# A nanobody against an avidin family protein

The target is an avidin family protein from an unclassified Nitrosospira.

Target sequence: MIVFCSAGVSASSIDPPMLGNAKRISGKWVGHYECFDGKTGVTLMLTGHKNGKVEGSFSFYPMSSSADMATGRFALVGFYYYDGSMILDSGAWIEKPEGHETISLRGKVNPEFDTFTGTVPECFNAEFSLEKMQRLHYDKTLD

Starting nanobody, numbered sequentially rather than by an antibody scheme: EVQLVESGGGVVQPGGSLRLSCVASRIIDEFHAMAWYRQTPGNQRDWLATIITPRFKFYADSVKGRFTVSRDNAKNTVYLQMNSLRPEDTALYYCRDEERGYWGQGTLVTVSS

The predicted pose of the binder on its target:
């Protein structure tokens, strides 16, 4: 990776990836990813910080008859960038099913902070799609 | 620490209906993924349905159109409405908290004439 650094000009606001304020990432995100055989259900519980750090957990479970029937949960750590991109890498297993490896997520969050879509590198860049669960009266005591 | 208790199983004739209930011992948030599975002797548990919200419900092909999953958040309860039951639906039915990994003890459904 070649890091472009032209900090001597106002170019610091021009297109090197800079961390963004991730506070609006915080919450529950639900959707799926597809490796080979259909959709696996995913719930992310994320906490985002002003400095761009994101942390939380990844839970996966069946969503279709053709998908992997295993369920599990692992930690996530990553970063949100000002251009809307987000990279989430796996941490420790919380509930590990036999014979499974963790995955990571590389993608984009829309300007409204209600969709996160992208690819799973460990699965030949298979696609994932997640929606933020948003209700004005949502109780966060369970997070 | 969450206990799940299934109920509503019993004996029913082919073509009949049953409603299963799964009561959780602690409050489940309204976006919490809950699921139903079933198991016959000598086989692994088969996934049947997942509910996250009334708008996010998913069904296995074998039960699509006959079974409906729902929830009543005020009662910490998830339901499985089973219609047009067939002898092959005979099984032990389990609910599961998909986010925390807890299972219920199961409730037996027998479909026979």
């Amino acid at each position: 990776m070649i890091v472009f650094c032209s900090a001597g000009v106002s170019a610091s606001s021009i297109d090197p990836p800079m961390l963004g304020n991730a506070k609006r990432i915080s919450g529950k995100w639900v959707g799926h990813y597809e490796c080979f055989d259909g959709k696996t259900g995913v719930t992310l519980m994320l906490t985002g910080h002003k400095n761009g750090k994101v942390e939380g957990s990844f839970s996966f479970y069946p969503m279709s008859s053709s998908a992997d029937m295993a369920t599990g949960r692992f930690a996530l750590v990553g970063f949100y960038y000002y251009d809307g991109s987000m990279i989430l890498d796996s941490g420790a297993w919380i509930e590990k099913p036999e014979g499974h490896e963790t995955i990571s997520l590389r993608g984009k969050v829309n300007p409204e902070f209600d969709t996160f879509t992208g690819t799973v590198p460990e699965c030949f860049n298979a696609e994932f799609s997640l929606e933020k669960m948003q209700r004005l009266h949502y109780d966060k005591t369970l997070d | 620490e969450v206990q799940l208790v299934e109920s509503g199983g019993g004996v029913v004739q082919p073509g009949g209906s049953l409603r299963l209930s799964c009561v959780a011992s602690r409050i489940i948030d309204e976006f919490h993924a809950m699921a139903w599975y079933r198991q016959t002797p000598g086989n692994q548990r088969d996934w049947l349905a997942t509910i996250i919200t009334p708008r996010f419900k998913f069904y296995a092909d074998s039960v699509k159109g006959r079974f409906t999953v729902s929830r009543d958040n005020a009662k910490n309860t998830v339901y499985l409405q089973m219609n047009s039951l067939r002898p092959e639906d005979t099984a032990l039915y389990y609910c599961r908290d998909e986010e925390r990994g807890y299972w219920g003890q199961g409730t037996l459904v027998t479909v026979s004439s």

All structures and outcomes here are computed predictions, and none has been tested by experiment.

## F31R

Q: The starting design is the first incumbent, the one to beat. Its CDR1 residue F31 lies against target K28, M133, R135 and Y138, with a backbone hydrogen bond to K28. Should I prioritize F31R when choosing which binders to make?

A: Yes, predicted binding rises, and this mutant becomes the incumbent. R31 keeps the backbone bond, rests on target V30 and forms a salt bridge with target E131. As the pose shifts, binder H32 and E98 gain hydrogen bonds to target K28 and T71, respectively. These polar contacts may outweigh the lost aromatic packing.

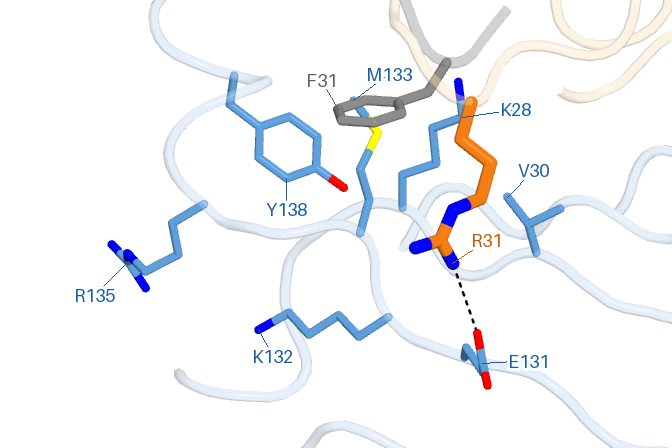
F31R near target K28, V30, E131 and M133, with the old side chain gray, the new one orange and target residues blue. Here and below, any dashes link polar atoms that lie close in one sampled model; the text goes by what most predictions agree on, which may be fewer bonds.

## P54Y, F56L and F58Y

Q: In the incumbent's CDR2, P54 and F56 make no lasting target contact, while F58 rests on target M63. Is the P54Y, F56L, F58Y mutant a weaker or stronger partner?

A: Stronger, the prediction suggests, and all three changes carry forward. Y58 still rests on M63, and Y54 and L56 find no regular partner. The contacts do not explain the gain, and this mutant alone cannot assign the credit.

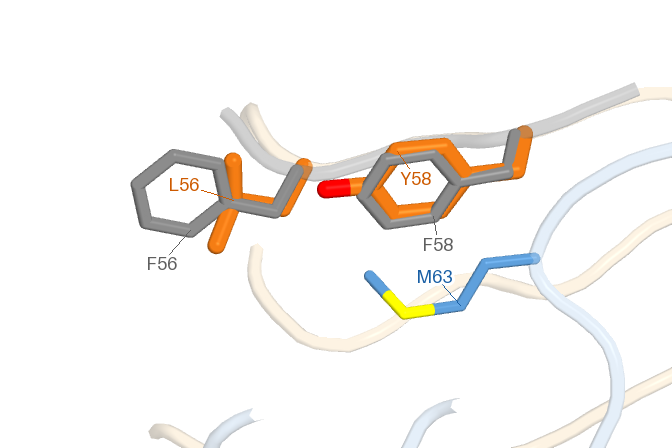
F58Y and F56L, with target M63.

## E99G

Q: Binder E99, in CDR3, forms a salt bridge with target K28, hydrogen-bonds to T43 and touches both. Its backbone bonds to target S59 and R73. What is the call on E99G: keep, cut or indifferent?

A: Cut. Predicted binding worsens greatly, and the mutant has no reliable placement on the target. Glycine removes the carboxylate and loosens the backbone, probably undoing an anchor for the loop.

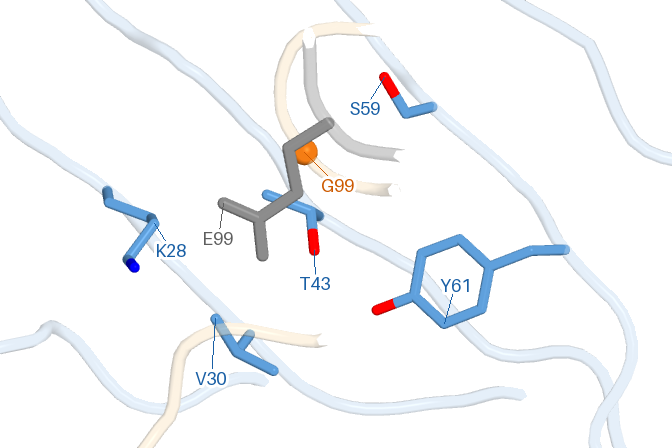
E99G, with target K28, T43, S59 and Y61.

## Y58A

Q: Binder Y58 lies against target M63. What does Y58A do to predicted affinity?

A: Nothing meaningful, so the incumbent stays. A58 still touches M63. The pose adjusts, with binder T50 now reaching M63 and binder D61 losing its packing against target S65, among other exchanges. The ring seems dispensable, perhaps because neighbors compensate.

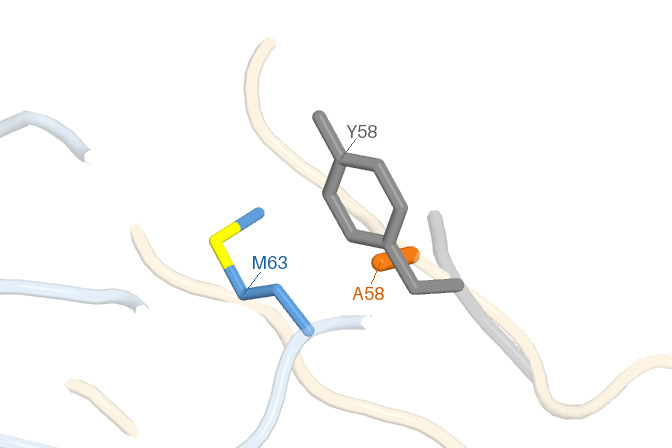
Y58A beside target M63.

## R96G

Q: Binder R96, in CDR3, touches and hydrogen-bonds to target T71 and forms a salt bridge with target E95. Is R96G a neutral change for binding?

A: No, it is predicted to be very detrimental, and it is dropped. No dependable pose emerges. The long, positive side chain probably secures this part of the interface, though glycine may also unsettle the loop.

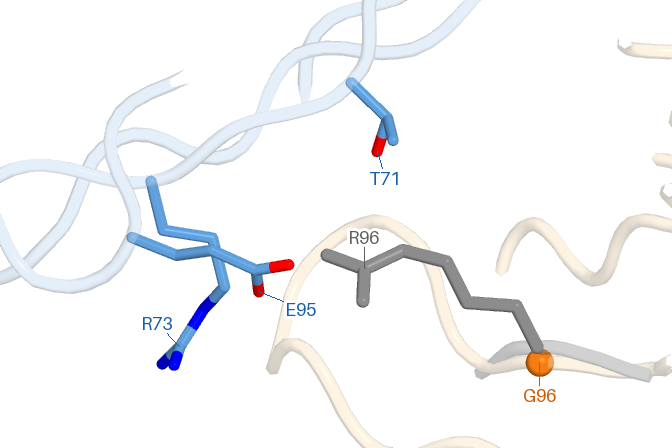
R96G laid onto the earlier design's pose, with target T71, R73 and E95.

## Y59N, E99Y and R100W

Q: Binder Y59 only grazes target S65, E99 engages target K28, T43, S59 and R73, and the backbone of R100 bonds to R73. In which direction do Y59N, E99Y and R100W together shift predicted affinity?

A: Steeply downward, and none is kept. The complex no longer settles into a trustworthy arrangement. Losing the E99 charge is a plausible cause, given E99G, but the three changes cannot be separated.

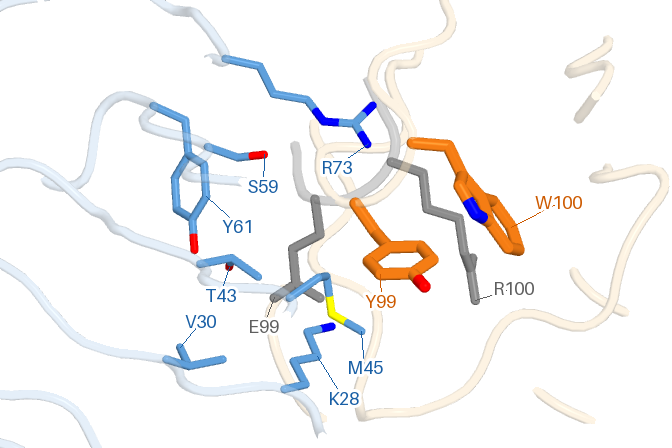
E99Y and R100W, with target K28, T43, S59, Y61 and R73.

## E98F

Q: Binder E98, in CDR3, lies on target Y61 and hydrogen-bonds to target T71. Should E98F be a priority to make?

A: No, predicted binding falls sharply. F98 touches Y61, P62 and T71 but loses the hydrogen bond. Binder R96 also lets go of T71, and E99 loses its bond to target T43. A bulky nonpolar ring apparently disrupts this polar network.

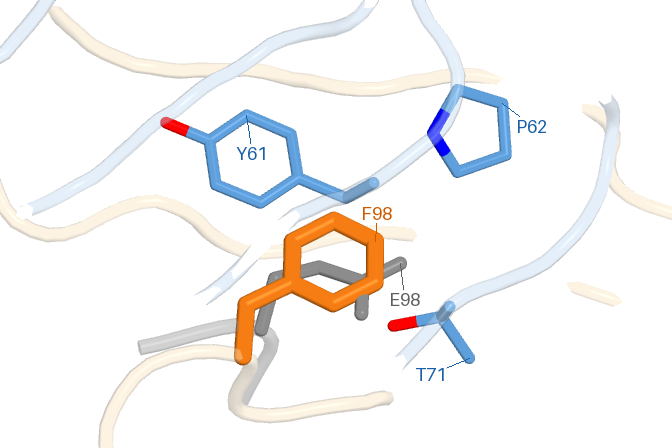
E98F among target Y61, P62 and T71.

## Y58F

Q: Y58F removes the hydroxyl from the binder ring that rests on target M63. Does that make a weaker or stronger partner?

A: Weaker, according to the prediction, so Y58 stays. This suggests F58Y contributed to the earlier triple mutant's gain. F58 still touches M63, and the contacts do not explain why phenylalanine fares worse than tyrosine when alanine does not.

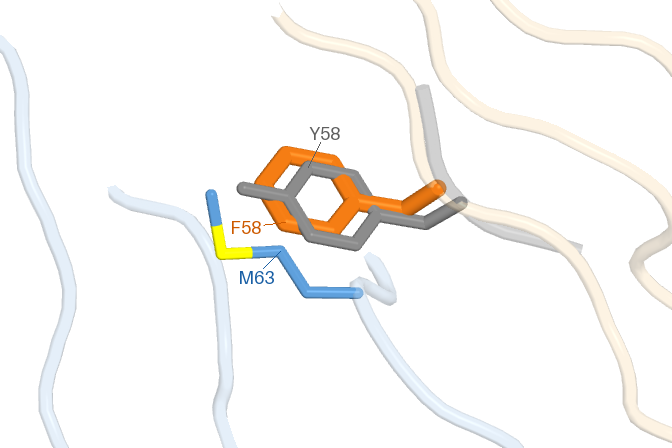
Y58F beside target M63.

## R31V

Q: In the incumbent, R31 touches target V30 and M133, pairs with target E131 and bonds to target K28 through its backbone. Keep, cut or indifferent on R31V?

A: Keep. Predicted binding improves greatly, making this the new incumbent. V31 gives up the salt bridge but retains the other contacts and adds target L136 and H137. Next door, binder E30 gains a hydrogen bond to H137 and a salt bridge with target K140. A compact hydrophobic side chain likely fits this largely nonpolar patch and lets CDR1 settle against the target's helical segment.

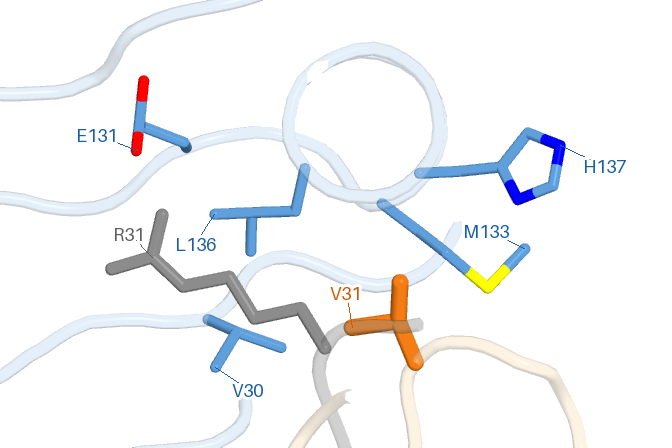
R31V, with target V30, E131, M133, L136 and H137.

## E98Q

Q: E98Q keeps the length but removes the charge of the binder residue contacting target Y61 and T71. What does it do to predicted affinity?

A: It lowers it greatly, and the incumbent stands. Q98 touches Y61 and P62, hydrogen-bonds to the P62 backbone and uses its own backbone to bond to T71. The pose moves, separating binder D29 from target K28 and binder E30 from target H137. The charge may help hold the binder's orientation.

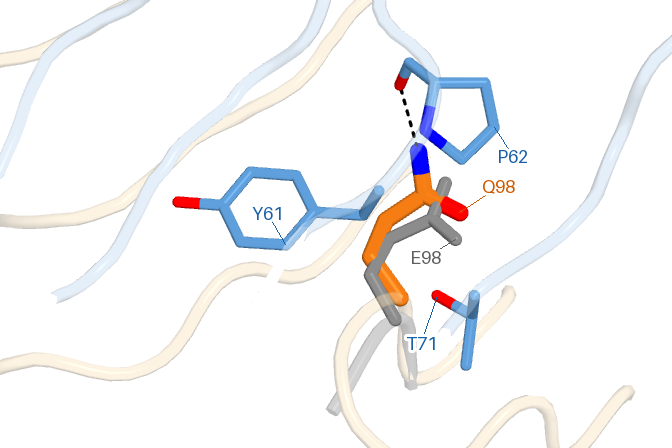
E98Q with target Y61, P62 and T71, the old binder laid onto the new pose.

## V31F

Q: Binder V31 nestles against target V30, M133, L136 and H137, its backbone bonded to target K28. Is V31F neutral for binding?

A: No, the predicted harm is large, so V31 remains. F31 keeps the backbone bond and touches K28, M133 and L136, but not V30 or H137. Binder E30 loses its hold on H137 and target K140. Being hydrophobic is seemingly not enough: the side chain must also be compact.

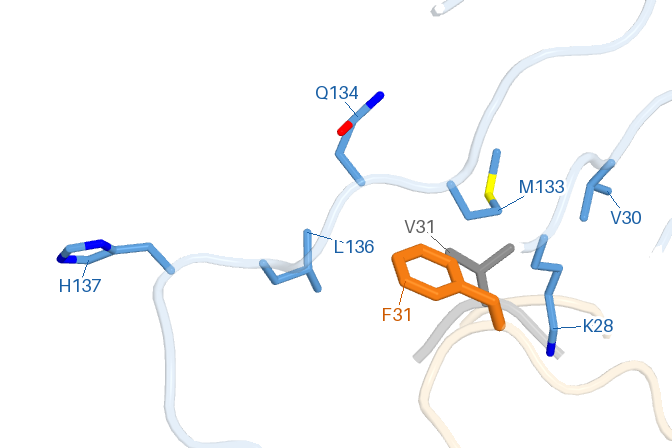
V31F, with target K28, V30, M133, L136 and H137.

## I52Y

Q: Binder I52, in CDR2, leans on target V30. Which way is I52Y expected to move affinity?

A: Far downward, and it is set aside. Y52 reaches target V30, Y61 and M63 and hydrogen-bonds to Y61 and the target's G31 backbone. However, the pose shifts, and binder D29 and E30 lose target K28 and H137, respectively. Accommodating the ring probably costs more in CDR1 than it earns locally.

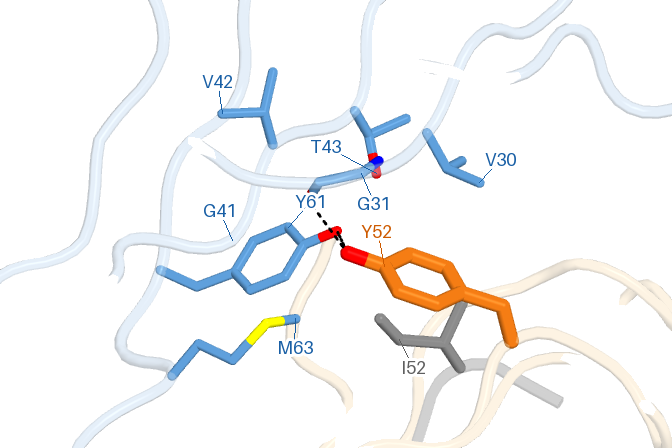
I52Y, with target V30, G31, Y61 and M63.

## E98D

Q: E98D keeps the charge but shortens the binder side chain that meets target Y61 and T71. Should I put it on the shortlist?

A: No, predicted binding falls, though less than with E98F or E98Q. D98 still lies on Y61 but loses the T71 hydrogen bond, presumably for lack of reach. Together, these mutants suggest that both charge and length matter.

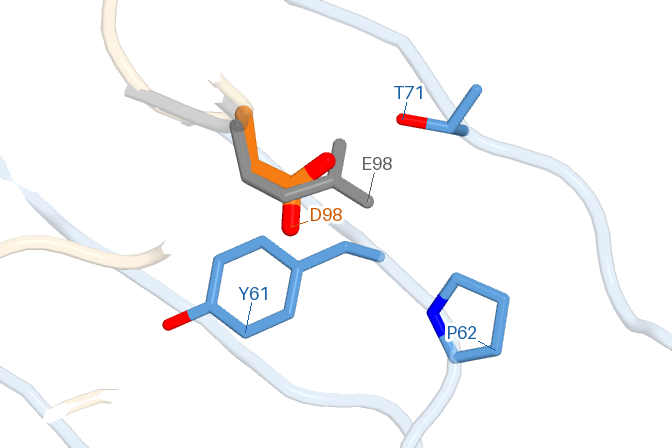
E98D, with target Y61, P62 and T71.

## I52S

Q: I52S puts a small polar residue where the binder leans on target V30. Is this mutant a weaker or stronger partner?

A: Much weaker in the prediction, so I52 stays. S52 makes no persistent contact, the pose shifts, and binder E30 parts from target H137 and K140. Since tyrosine also fares badly, the position appears to need a medium-sized hydrophobic support.

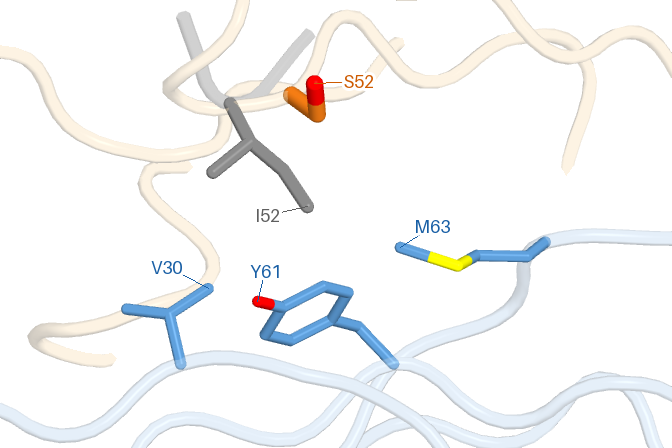
I52S, with target V30, Y61 and M63.

## H32Y

Q: Binder H32, in CDR1, hydrogen-bonds to target K28. What is the verdict on H32Y: keep, cut or indifferent?

A: Cut, as modelled binding is far worse. Y32 lies against target K28, V30, M133 and L136 and bonds to the Q134 backbone instead. The pose changes, breaking the salt bridge from binder D29 to K28 and the contacts of binder E30 with target H137. The larger ring likely displaces a loop that already fits well.

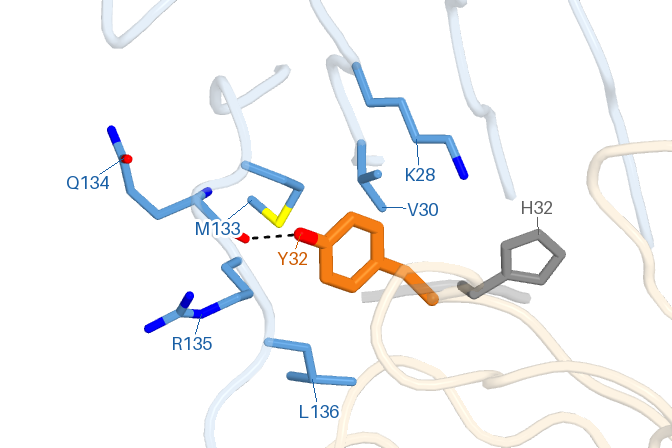
H32Y, with target K28, V30, M133, Q134 and L136.

## A33G

Q: The methyl group of binder A33, in CDR1, rests on target Y61. What does A33G do to predicted affinity?

A: It lowers it substantially, and the incumbent is retained. G33 has no regular target contact. Binder E30 and V31 lose their packing against target H137, and E30 loses its salt bridge with target K140. The methyl probably both fills space and steadies the loop.

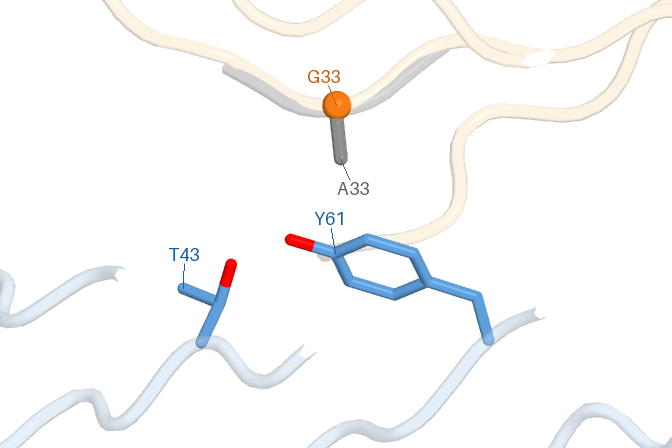
A33G, with target T43 and Y61.

## What this target wants from a binder

The best design overall is the incumbent from R31V, which differs from the start by F31V, P54Y, F56L and F58Y. Its predicted binding is far better than the start's, and its interface is modelled with confidence.

Final sequence: EVQLVESGGGVVQPGGSLRLSCVASRIIDEVHAMAWYRQTPGNQRDWLATIITYRLKYYADSVKGRFTVSRDNAKNTVYLQMNSLRPEDTALYYCRDEERGYWGQGTLVTVSS

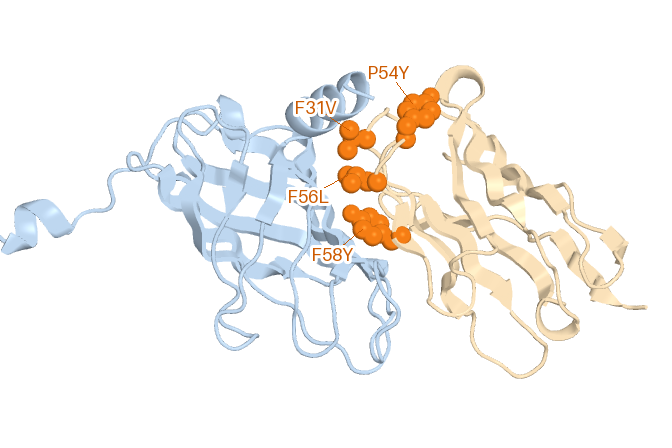
The final complex, target pale blue and binder pale orange, with side chains that differ from the start as orange spheres.

In CDR1, the predictions favor a compact hydrophobic residue at binder position 31, facing target V30, M133, L136 and H137. Around it, binder D29 and H32 engage target K28, while binder E30 reaches target H137 and K140. They also favor modest nonpolar supports: binder A33 on target Y61 and binder I52 on target V30.

In CDR3, they favor keeping the charged residues: binder R96 for target T71 and E95, a full-length glutamate at binder 98 for target Y61 and T71, and binder E99 for target K28 and T43.

Binder position 58, over target M63, accepts tyrosine or alanine better than phenylalanine. Framework W47 and D61, along with CDR2 T50, line the target's Y61 to M69 stretch, and binder Y54 and R55 reach its C-terminal end. None of these five is tested alone.

The predictions disfavor phenylalanine at binder 31 or 98, tyrosine at 32 or 52, trimming 33 or 52, and removing the charge at 96, 98 or 99. Extra local contacts repeatedly fail to pay when neighboring ones are lost, and the link from binder E30 to target H137 is an especially frequent casualty.